# What a nanobody needs against a four helix bundle protein

The target is a four helix bundle protein from Bacteria.

Target sequence: MSTFNDYRNLEVWQRAMGIAKEIYCLTKSFPPSELYGLTSQMRRATVSIPANIAEGWGRRYTAEFIRFLRQANGSRTELETHLLLSAKIGLSKQERIQPLLTELHILGKRLLRLERTLKQKKNS

Starting nanobody, numbered sequentially: EVQLVESGGGQVETGGSLRLSCQASGSISSINSIAWFRQRPGKEREFVATISLTTDMITYGSSVKGRFTISRDNAKSTVYLQMNSLKPEDTAVYYCYAALDYGDSWGQGTQVTVSS

Modelled complex:
């Protein structure tokens, strides 16, 4: 019964936290010239994903939770774009970012599944 | 700097199992993650699995999810890929890949052949 009382038990939140740790590790190797560029942008985007999941969970209303899950998914696609760009401009190697791209894809599918589950509950 | 040596490849029947090993040596404290990639004949390299040595995150490619398991033995500086329920489409050269603080390193590859 603890699943209703703690957003930290949500798979999507746990995955988002893992991705965030990896983004901090990846961007640690970026040159100082990116401190206020892609380093900052990627860290902001990756932090926003679990934050929106947690905030949405904390709302009383299912429609609000769905809205925050959609915001989390927006940050997910923003982060994906930053990862792809980092490889395109030579800050990262494709092989280094590929596991992160795969995990972001998995997260996206799980966010969509959770939204669909919440919509079914709302409609019934 | 970092050397990776794969072993455990070979020939196996469809449905069989193999365990690949990737042993790291040299500046191993600089390794952030170890991954397996594979290259099927005439295809580009495909992501198989990774384990982060800094966060413990494990990620699998979609074609191997549920069938392959990645693990590590820190005492031996070795990462394993347990491959179960093997299919002919798993036939490939499997490469170990290390992402480092700066740069990367590849192993030489090990052949896995799954016969029908």
């Amino acid at each position: 019964m603890s699943t209703f009382n703690d957003y930290r038990n949500l798979e999507v939140w746990q995955r988002a936290m893992g991705i965030a740790k990896e983004i901090y590790c990846l961007t640690k190797s970026f040159p100082p010239s990116e401190l206020y560029g892609l380093t900052s942008q990627m860290r902001r985007a990756t932090v926003s994903i679990p934050a929106n999941i947690a905030e949405g969970w904390g709302r009383r209303y299912t429609a609000e939770f769905i809205r925050f899950l959609r915001q989390a998914n927006g940050s997910r696609t923003e982060l994906e774009t930053h990862l792809l760009l980092s490889a395109k401009i030579g800050l990262s190697k494709q092989e280094r970012i590929q596991p992160l791209l795969t995990e972001l894809h998995i997260l996206g599918k799980r966010l969509l599944r959770l939204e669909r589950t919440l919509k079914q509950k709302k409609n019934s | 700097e970092v050397q990776l040596v794969e072993s455990g490849g070979g020939q196996v029947e469809t449905g069989g199992s193999l365990r690949l090993s990737c042993q790291a040596s040299g500046s191993i404290s600089s390794i952030n993650s170890i991954a397996w990639f594979r290259q099927r004949p005439g295809k580009e390299r495909e992501f198989v699995a990774t384990i982060s040595l800094t966060t413990d995150m494990i990620t699998y490619g979609s074609s191997v999810k549920g069938r392959f398991t990645i693990s590590r033995d820190n005492a031996k500086s070795t990462v394993y890929l347990q491959m179960n329920s093997l299919k002919p489409e798993d036939t490939a050269v499997y490469y170990c890949y290390a992402a480092l603080d700066y740069g990367d390193s590849w192993g030489q590859g090990t052949q896995v052949t799954v016969s029908s």

Every structure and binding effect described here is a computer prediction; none has been measured in a laboratory.

## 1. Thr55 to Ile and Tyr97 to Gly

What happens if Thr55 in CDR2 becomes Ile while Tyr97 in CDR3 becomes Gly? The pair is predicted to be very harmful, so the baseline stays as it is. In the baseline, Thr55 rests against the target's Lys21, and Tyr97 lies against its Glu95 and Arg96. With both swaps, the model finds no placement it trusts. Gly has no side chain to replace the aromatic ring, which may be part of the problem, but the two swaps can't be separated.

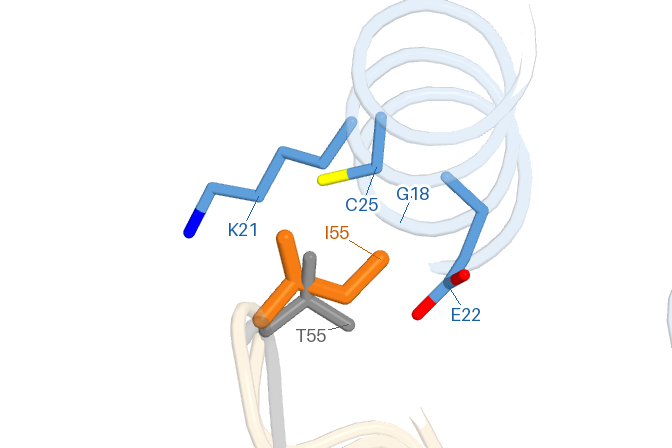
Thr55 to Ile, old side chain gray and new one orange, with the target's Gly18, Lys21, Glu22 and Cys25 in blue; the variant is laid onto the earlier design's pose. Here and below, any dashes link polar atoms that lie close in one sampled model; some don't hold up in repeat predictions, and the text doesn't count them.

## 2. Asp104 to Asn

Can Asp104, in CDR3, give up its charge and become Asn? This single swap is predicted to destabilize the complex severely, and the baseline keeps Asp. There, Asp104 forms a salt bridge with the target's Lys93 and packs against it. Asn is close in size but neutral, so the lost charge probably matters. The variant's own pose is too uncertain to show what replaces the contact.

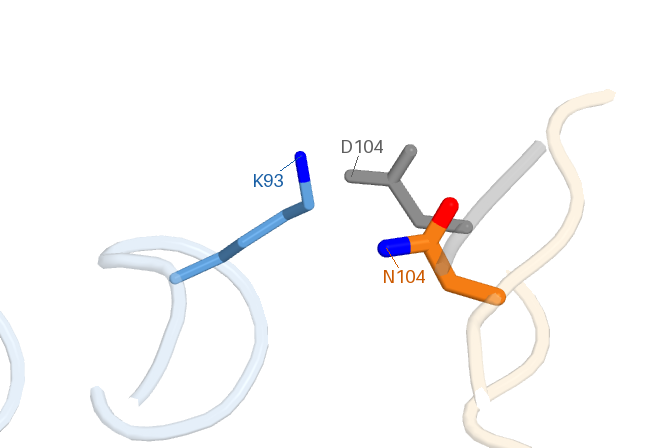
Asp104 to Asn, shown with the target's Lys93.

## 3. Thr54 to Val and Asp104 to Leu

What if CDR2's Thr54 turns into Val and CDR3's Asp104 into Leu? Together they underperform the baseline in silico by a large margin, and neither is kept. Thr54 only grazes the target's Glu22 at this stage, while Asp104 holds the salt bridge to Lys93. Leu can't carry that charge, a likely reason for the loss. Val54 can't be judged from this pair, as no dependable pose emerges.

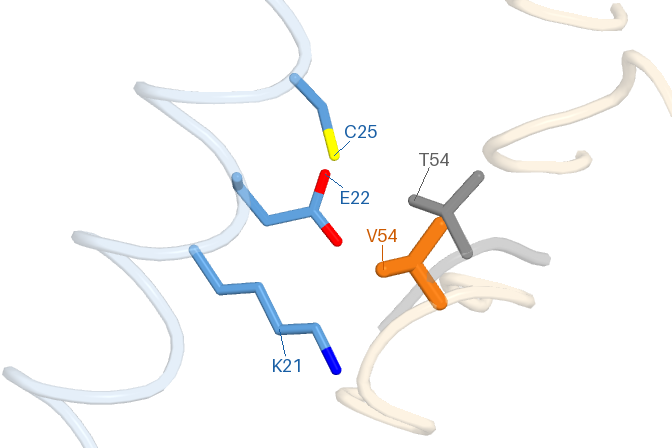
Thr54 to Val, shown with the target's Lys21, Glu22 and Cys25.

## 4. Thr59 to Glu and Tyr97 to Gln

How does the interface take Glu in place of Thr59 in CDR2, along with Gln in place of Tyr97 in CDR3? Badly: the double swap is predicted to be strongly harmful, and the baseline is unchanged. Thr59 packs on the target's Thr102 and Glu103 and hydrogen-bonds to Glu103; Tyr97 covers Glu95 and Arg96. Glu59 would place a negative charge near Glu103, which may repel it. The binding pose can't be predicted with confidence, and the blame can't be divided.

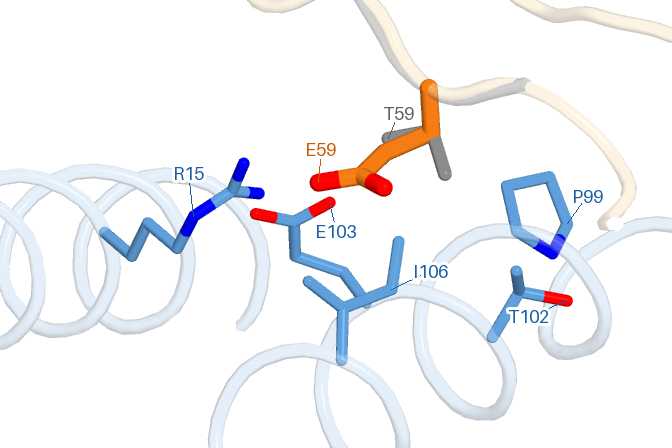
Thr59 to Glu, shown with the target's Arg15, Pro99, Thr102, Glu103 and Ile106; the variant is laid onto the earlier design's pose.

## 5. Ser52 to Arg and Thr59 to His

Would larger side chains serve CDR2 better, with Ser52 swapped to Arg and Thr59 to His? Not according to the model, which ranks the pair far below the baseline, so both swaps are dropped. Ser52 hydrogen-bonds to the target's Glu22, and Thr59 to its Glu103. Arg's positive charge might seem suited to Glu22, yet no trustworthy arrangement appears. The added bulk may be too much here, though the pair doesn't show at which position.

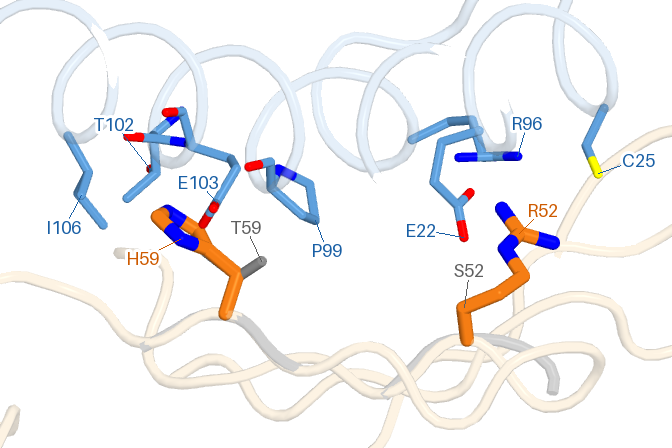
Ser52 to Arg and Thr59 to His, shown with the target's Glu22, Cys25, Arg96, Pro99, Thr102, Glu103 and Ile106; the variant is laid onto the earlier design's pose.

## 6. Thr50 to Gln and Thr55 to Arg

What do Gln at position 50 and Arg at position 55, both replacing Thr in CDR2, do to the complex? They are predicted to destabilize it heavily, and the baseline stands. Thr50 packs on the target's Pro99 and Thr55 on its Lys21. Arg55 would bring one positive charge towards another, a plausible cost. The model offers no reliable pose to test that idea, and Gln50 may share the fault.

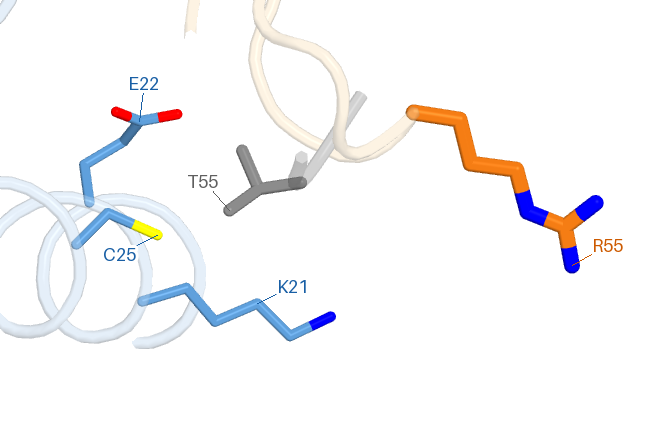
Thr55 to Arg, shown with the target's Lys21, Glu22 and Cys25; the variant is laid onto the earlier design's pose.

## 7. Thr59 to Tyr and Asp101 to Thr

Could an aromatic ring work at position 59, with Thr59 swapped to Tyr in CDR2 and Asp101 to Thr in CDR3? The combination underperforms by a wide margin in silico and isn't carried forward. Thr59 touches the target's Thr102 and Glu103, whereas Asp101 makes only slight contact with Ser29. Tyr is much larger than Thr, so crowding is one possible cause. Again the predicted placement is unreliable, and the effects stay tangled.

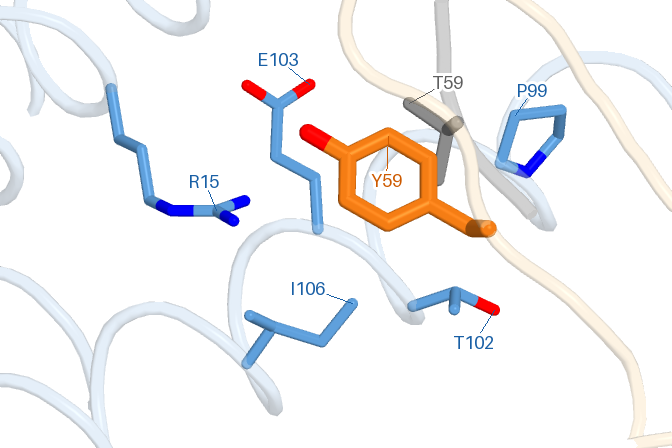
Thr59 to Tyr, shown with the target's Arg15, Pro99, Thr102, Glu103 and Ile106.

## 8. Asn32 to Gln

Does Asn32, in CDR1, do more as the slightly longer Gln? Yes: this lone swap is predicted to be helpful, and Gln32 joins the baseline. Asn32 has no lasting contact with the target. Gln32 packs on the target's Cys25 and hydrogen-bonds to Arg96, and the binder's Thr54 now packs on Cys25 too. The extra length, with the same polar amide group, probably lets the side chain reach its partners.

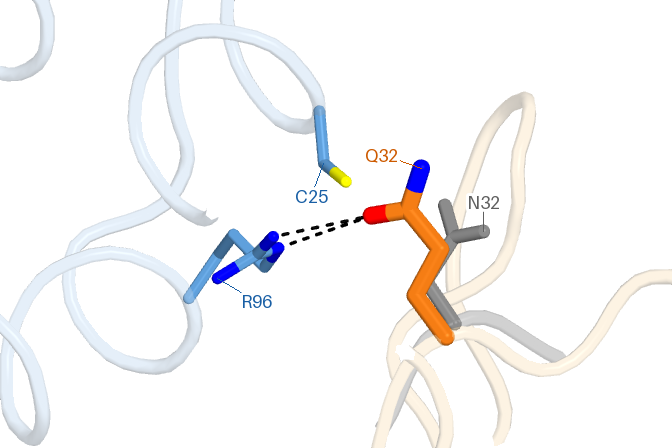
Asn32 to Gln, shown with the target's Cys25 and Arg96.

## 9. Thr54 to Val and Thr59 to Val

What if two CDR2 threonines, Thr54 and Thr59, both become Val? The pair outperforms the baseline in silico, and both swaps are carried forward. Thr54 had hydrogen bonds to the target's Lys21 and Glu22, and Thr59 had one to Glu103. Those bonds go, but Val54 packs on Lys21 and Cys25, and Val59 still packs on Thr102 and Glu103. Met57 also shifts its packing from Gly18 to Glu22. Nonpolar side chains of similar size may suit these packed spots, though the gain can't be assigned to either one.

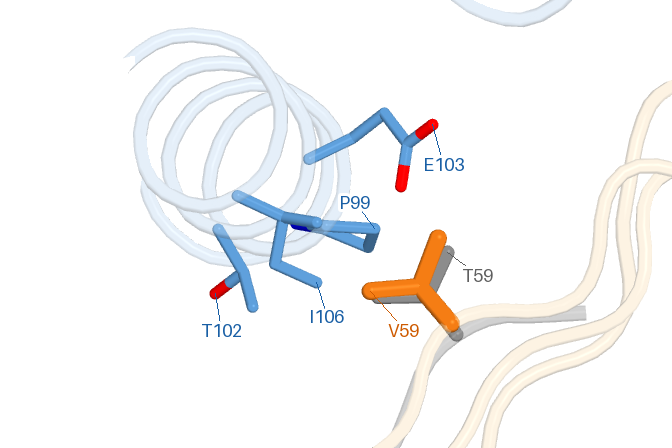
Thr59 to Val, shown with the target's Pro99, Thr102, Glu103 and Ile106.

## 10. Thr55 to Ser and Asp56 to Pro

Can CDR2 take a trimmed side chain and a stiffer neighbor, Thr55 to Ser with Asp56 to Pro? It can: the two are predicted to stabilize the complex, and both enter the baseline. Ser55 keeps the packing on the target's Lys21 and the hydrogen bond to Glu22 that Thr55 had, losing only its packing on Glu22. Position 56 has no steady contact before or after. Elsewhere, Val54 gains a backbone hydrogen bond to Lys21, and Met57 packs on Leu100. Pro may help by stiffening the loop, but the pair leaves that open.

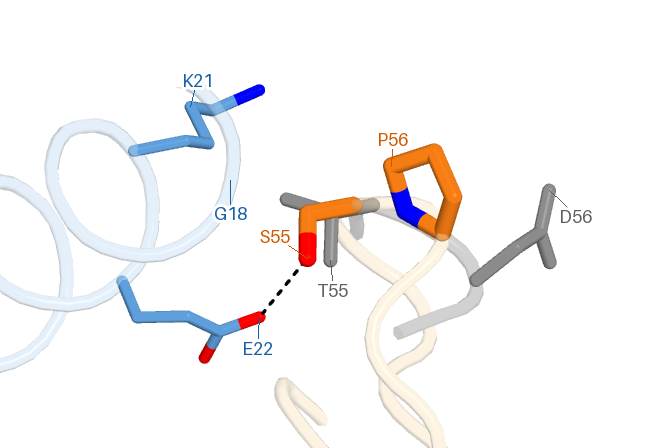
Thr55 to Ser and Asp56 to Pro, shown with the target's Gly18, Lys21 and Glu22.

## 11. Ser52 to Ile

Is Ser52, in CDR2, better off as the nonpolar Ile? The swap, made alone, is predicted to be severely harmful, and Ser52 stays in the baseline. Ser52 hydrogen-bonds to the target's Glu22. Ile's side chain can't form that bond, and it is bulkier, so either change could be to blame. The model reaches no firm pose that would settle the matter.

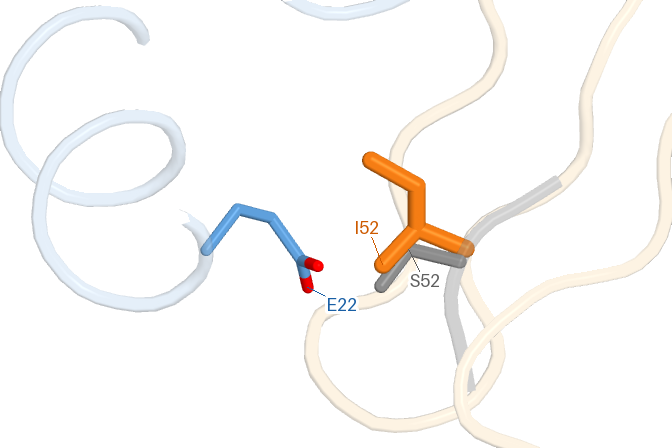
Ser52 to Ile, shown with the target's Glu22.

## 12. Met57 to Leu and Val59 to Arg

Would a positive charge near Glu103 pay off, with Val59 swapped to Arg and its CDR2 neighbor Met57 to Leu? The pair ranks far below the baseline in silico, and neither swap is adopted. Arg59 does form a salt bridge with the target's Glu103, but it also sits near the like-charged Arg15. Leu57 keeps only Glu103 of Met57's contacts, losing Glu22 and Leu100, while Val54 and Ser55 lose their packing on Lys21. The new salt bridge seemingly doesn't repay these losses.

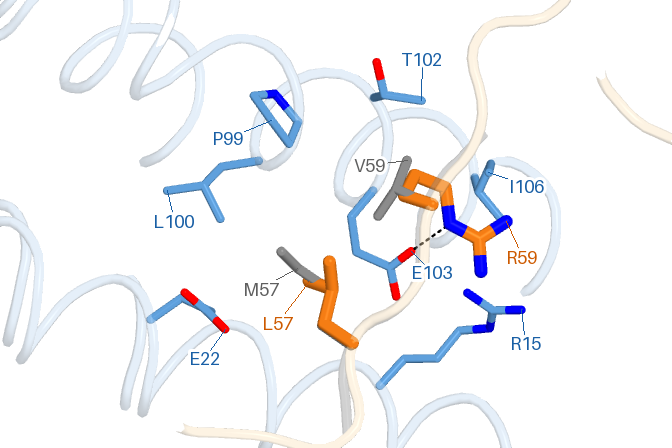
Met57 to Leu and Val59 to Arg, shown with the target's Arg15, Glu22, Pro99, Leu100, Thr102, Glu103 and Ile106.

## 13. Tyr97 to Arg and Asp104 to Tyr

What if CDR3 trades its aromatic for a charge and its charge for an aromatic, Tyr97 to Arg and Asp104 to Tyr? This is predicted to destabilize the complex greatly, and the baseline holds. Tyr97 packs on the target's Glu95, and Asp104 pairs with Lys93. Tyr104 has no negative charge to offer Lys93, a probable weakness. No credible pose shows whether Arg97 finds a partner.

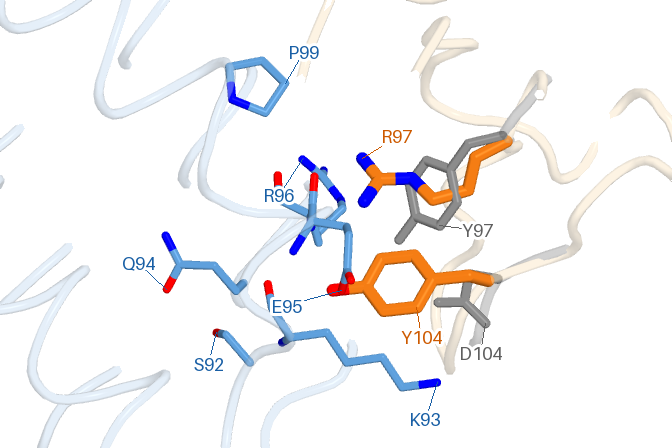
Tyr97 to Arg and Asp104 to Tyr, shown with the target's Ser92, Lys93, Gln94, Glu95, Arg96 and Pro99; the variant is laid onto the earlier design's pose.

## 14. Val59 to Ile

How much does one extra carbon matter when Val59, in CDR2, becomes Ile? A great deal, it seems: the single swap underperforms the baseline by a large margin in silico, so Val59 remains. Yet Ile59 packs on the same target residues, Thr102 and Glu103. The contacts therefore don't explain the drop; a slightly tight fit is possible, but nothing listed confirms it.

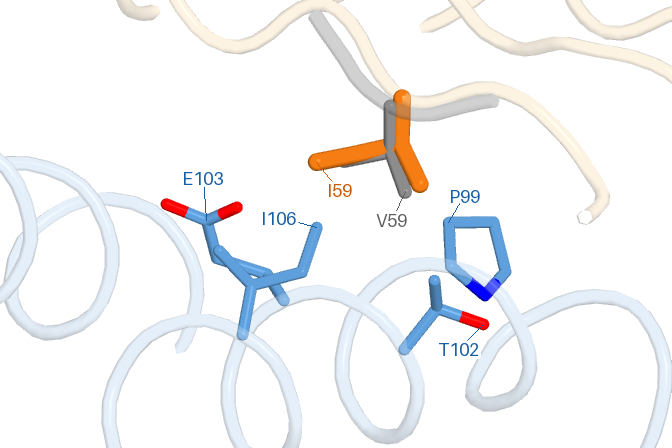
Val59 to Ile, shown with the target's Pro99, Thr102, Glu103 and Ile106.

## 15. Ser55 to Gly and Tyr97 to Ser

What remains if Ser55 in CDR2 is cut to Gly and Tyr97 in CDR3 to Ser? Too little: the pair is predicted to be very harmful, and the baseline is kept. Ser55 had packed on the target's Lys21 and hydrogen-bonded to Glu22; Gly55 merely brushes Pro99. Ser97 finds no steady contact where Tyr97 had packed on Glu95. The binder also settles in a different pose, perhaps because so much side chain is missing.

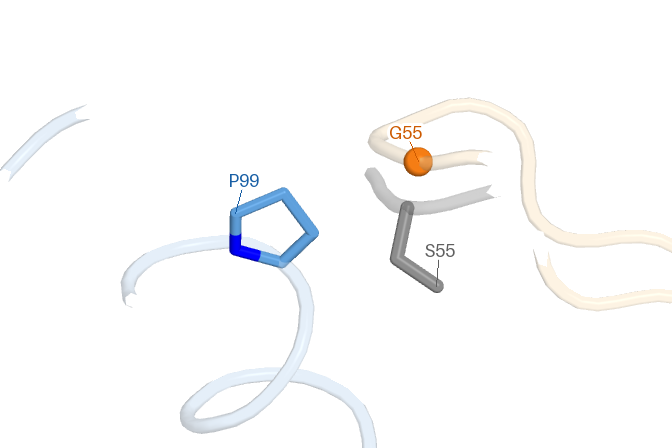
Ser55 to Gly, shown with the target's Pro99; the old binder is laid onto the new pose.

## 16. Ser55 to Leu and Tyr97 to Glu

Can the same two positions take Leu at 55 and Glu at 97? The change is predicted to be harmless, about level with the baseline, which stays without it. The pose shifts. In it, Leu55 packs on the target's Glu22, Pro99, Leu100 and Glu103, while Glu97 forms salt bridges with Arg110 and Arg113, despite lying near the like-charged Glu11. These new contacts may make up for the old ones, but only in this altered pose.

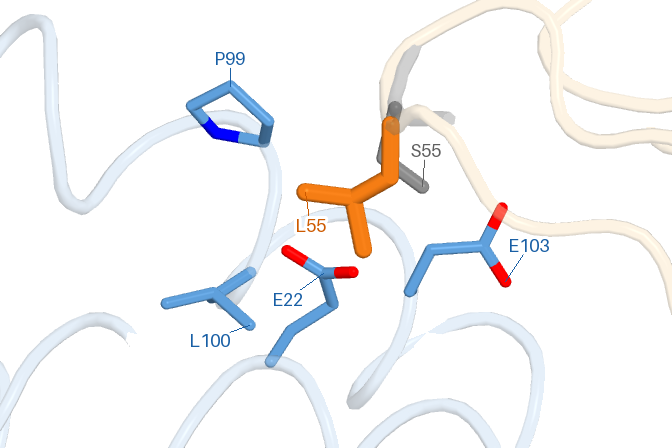
Ser55 to Leu, shown with the target's Glu22, Pro99, Leu100 and Glu103; the old binder is laid onto the new pose.

## 17. Ser52 to Met and Tyr102 to Gln

Does more packing at position 52 help, with Ser52 swapped to Met in CDR2 and Tyr102 to Gln in CDR3? The pair is predicted to be harmful, and the baseline keeps its residues. Met52 packs on the target's Glu22, Pro99 and Leu100, but Ser52's hydrogen bond to Glu22 is gone. Gln102 loses Tyr102's packing on Ser29, and Gln32 loses its hydrogen bond to Cys25's backbone. The added packing apparently doesn't cover these losses, whose shares are unknown.

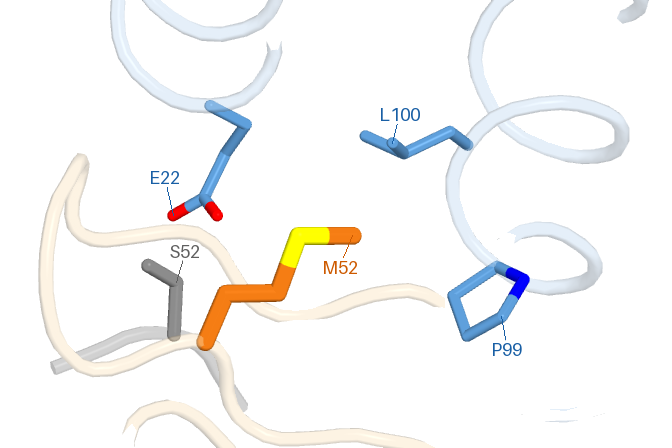
Ser52 to Met, shown with the target's Glu22, Pro99 and Leu100.

## The best design

The best design is the baseline set in round 10, carrying Asn32 to Gln, Thr54 to Val, Thr55 to Ser, Asp56 to Pro and Thr59 to Val. It far outperforms the starting nanobody in silico, with a confidently predicted interface.

Best design: EVQLVESGGGQVETGGSLRLSCQASGSISSIQSIAWFRQRPGKEREFVATISLVSPMIVYGSSVKGRFTISRDNAKSTVYLQMNSLKPEDTAVYYCYAALDYGDSWGQGTQVTVSS

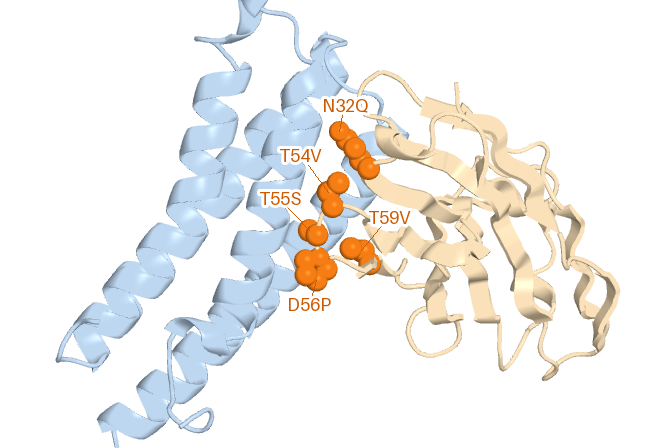
The whole complex, target pale blue and binder pale orange, with the side chains that differ from the start as orange spheres.

## What this target wants from a binder

The predictions favor a compact, closely packed CDR2. Position 59 wants a small side chain, with Val the best seen; Ile alone fares far worse, and larger or charged residues fail in pairs. Val at 54 belongs to a helpful pair, though it also appears in a failed one. Position 52 favors Ser, which can hydrogen-bond to the target's Glu22; Ile alone is very harmful there. Ser suits position 55, while Leu is tolerated only alongside Glu97 in a shifted pose.

In CDR1, Gln32 reaches the target's Cys25 and Arg96, the clearest single gain. In CDR3, Asp104 should keep its negative charge for Lys93, since even Asn is predicted to be very costly. An aromatic at 97 looks valuable against Glu95, but every swap there came with a partner, so that lesson is softer. The same caution applies to Met57 and Tyr102.

What the predictions advise against is bulk at 59, the loss of Ser52 or Asp104, and trust in a new salt bridge that costs the packing around it.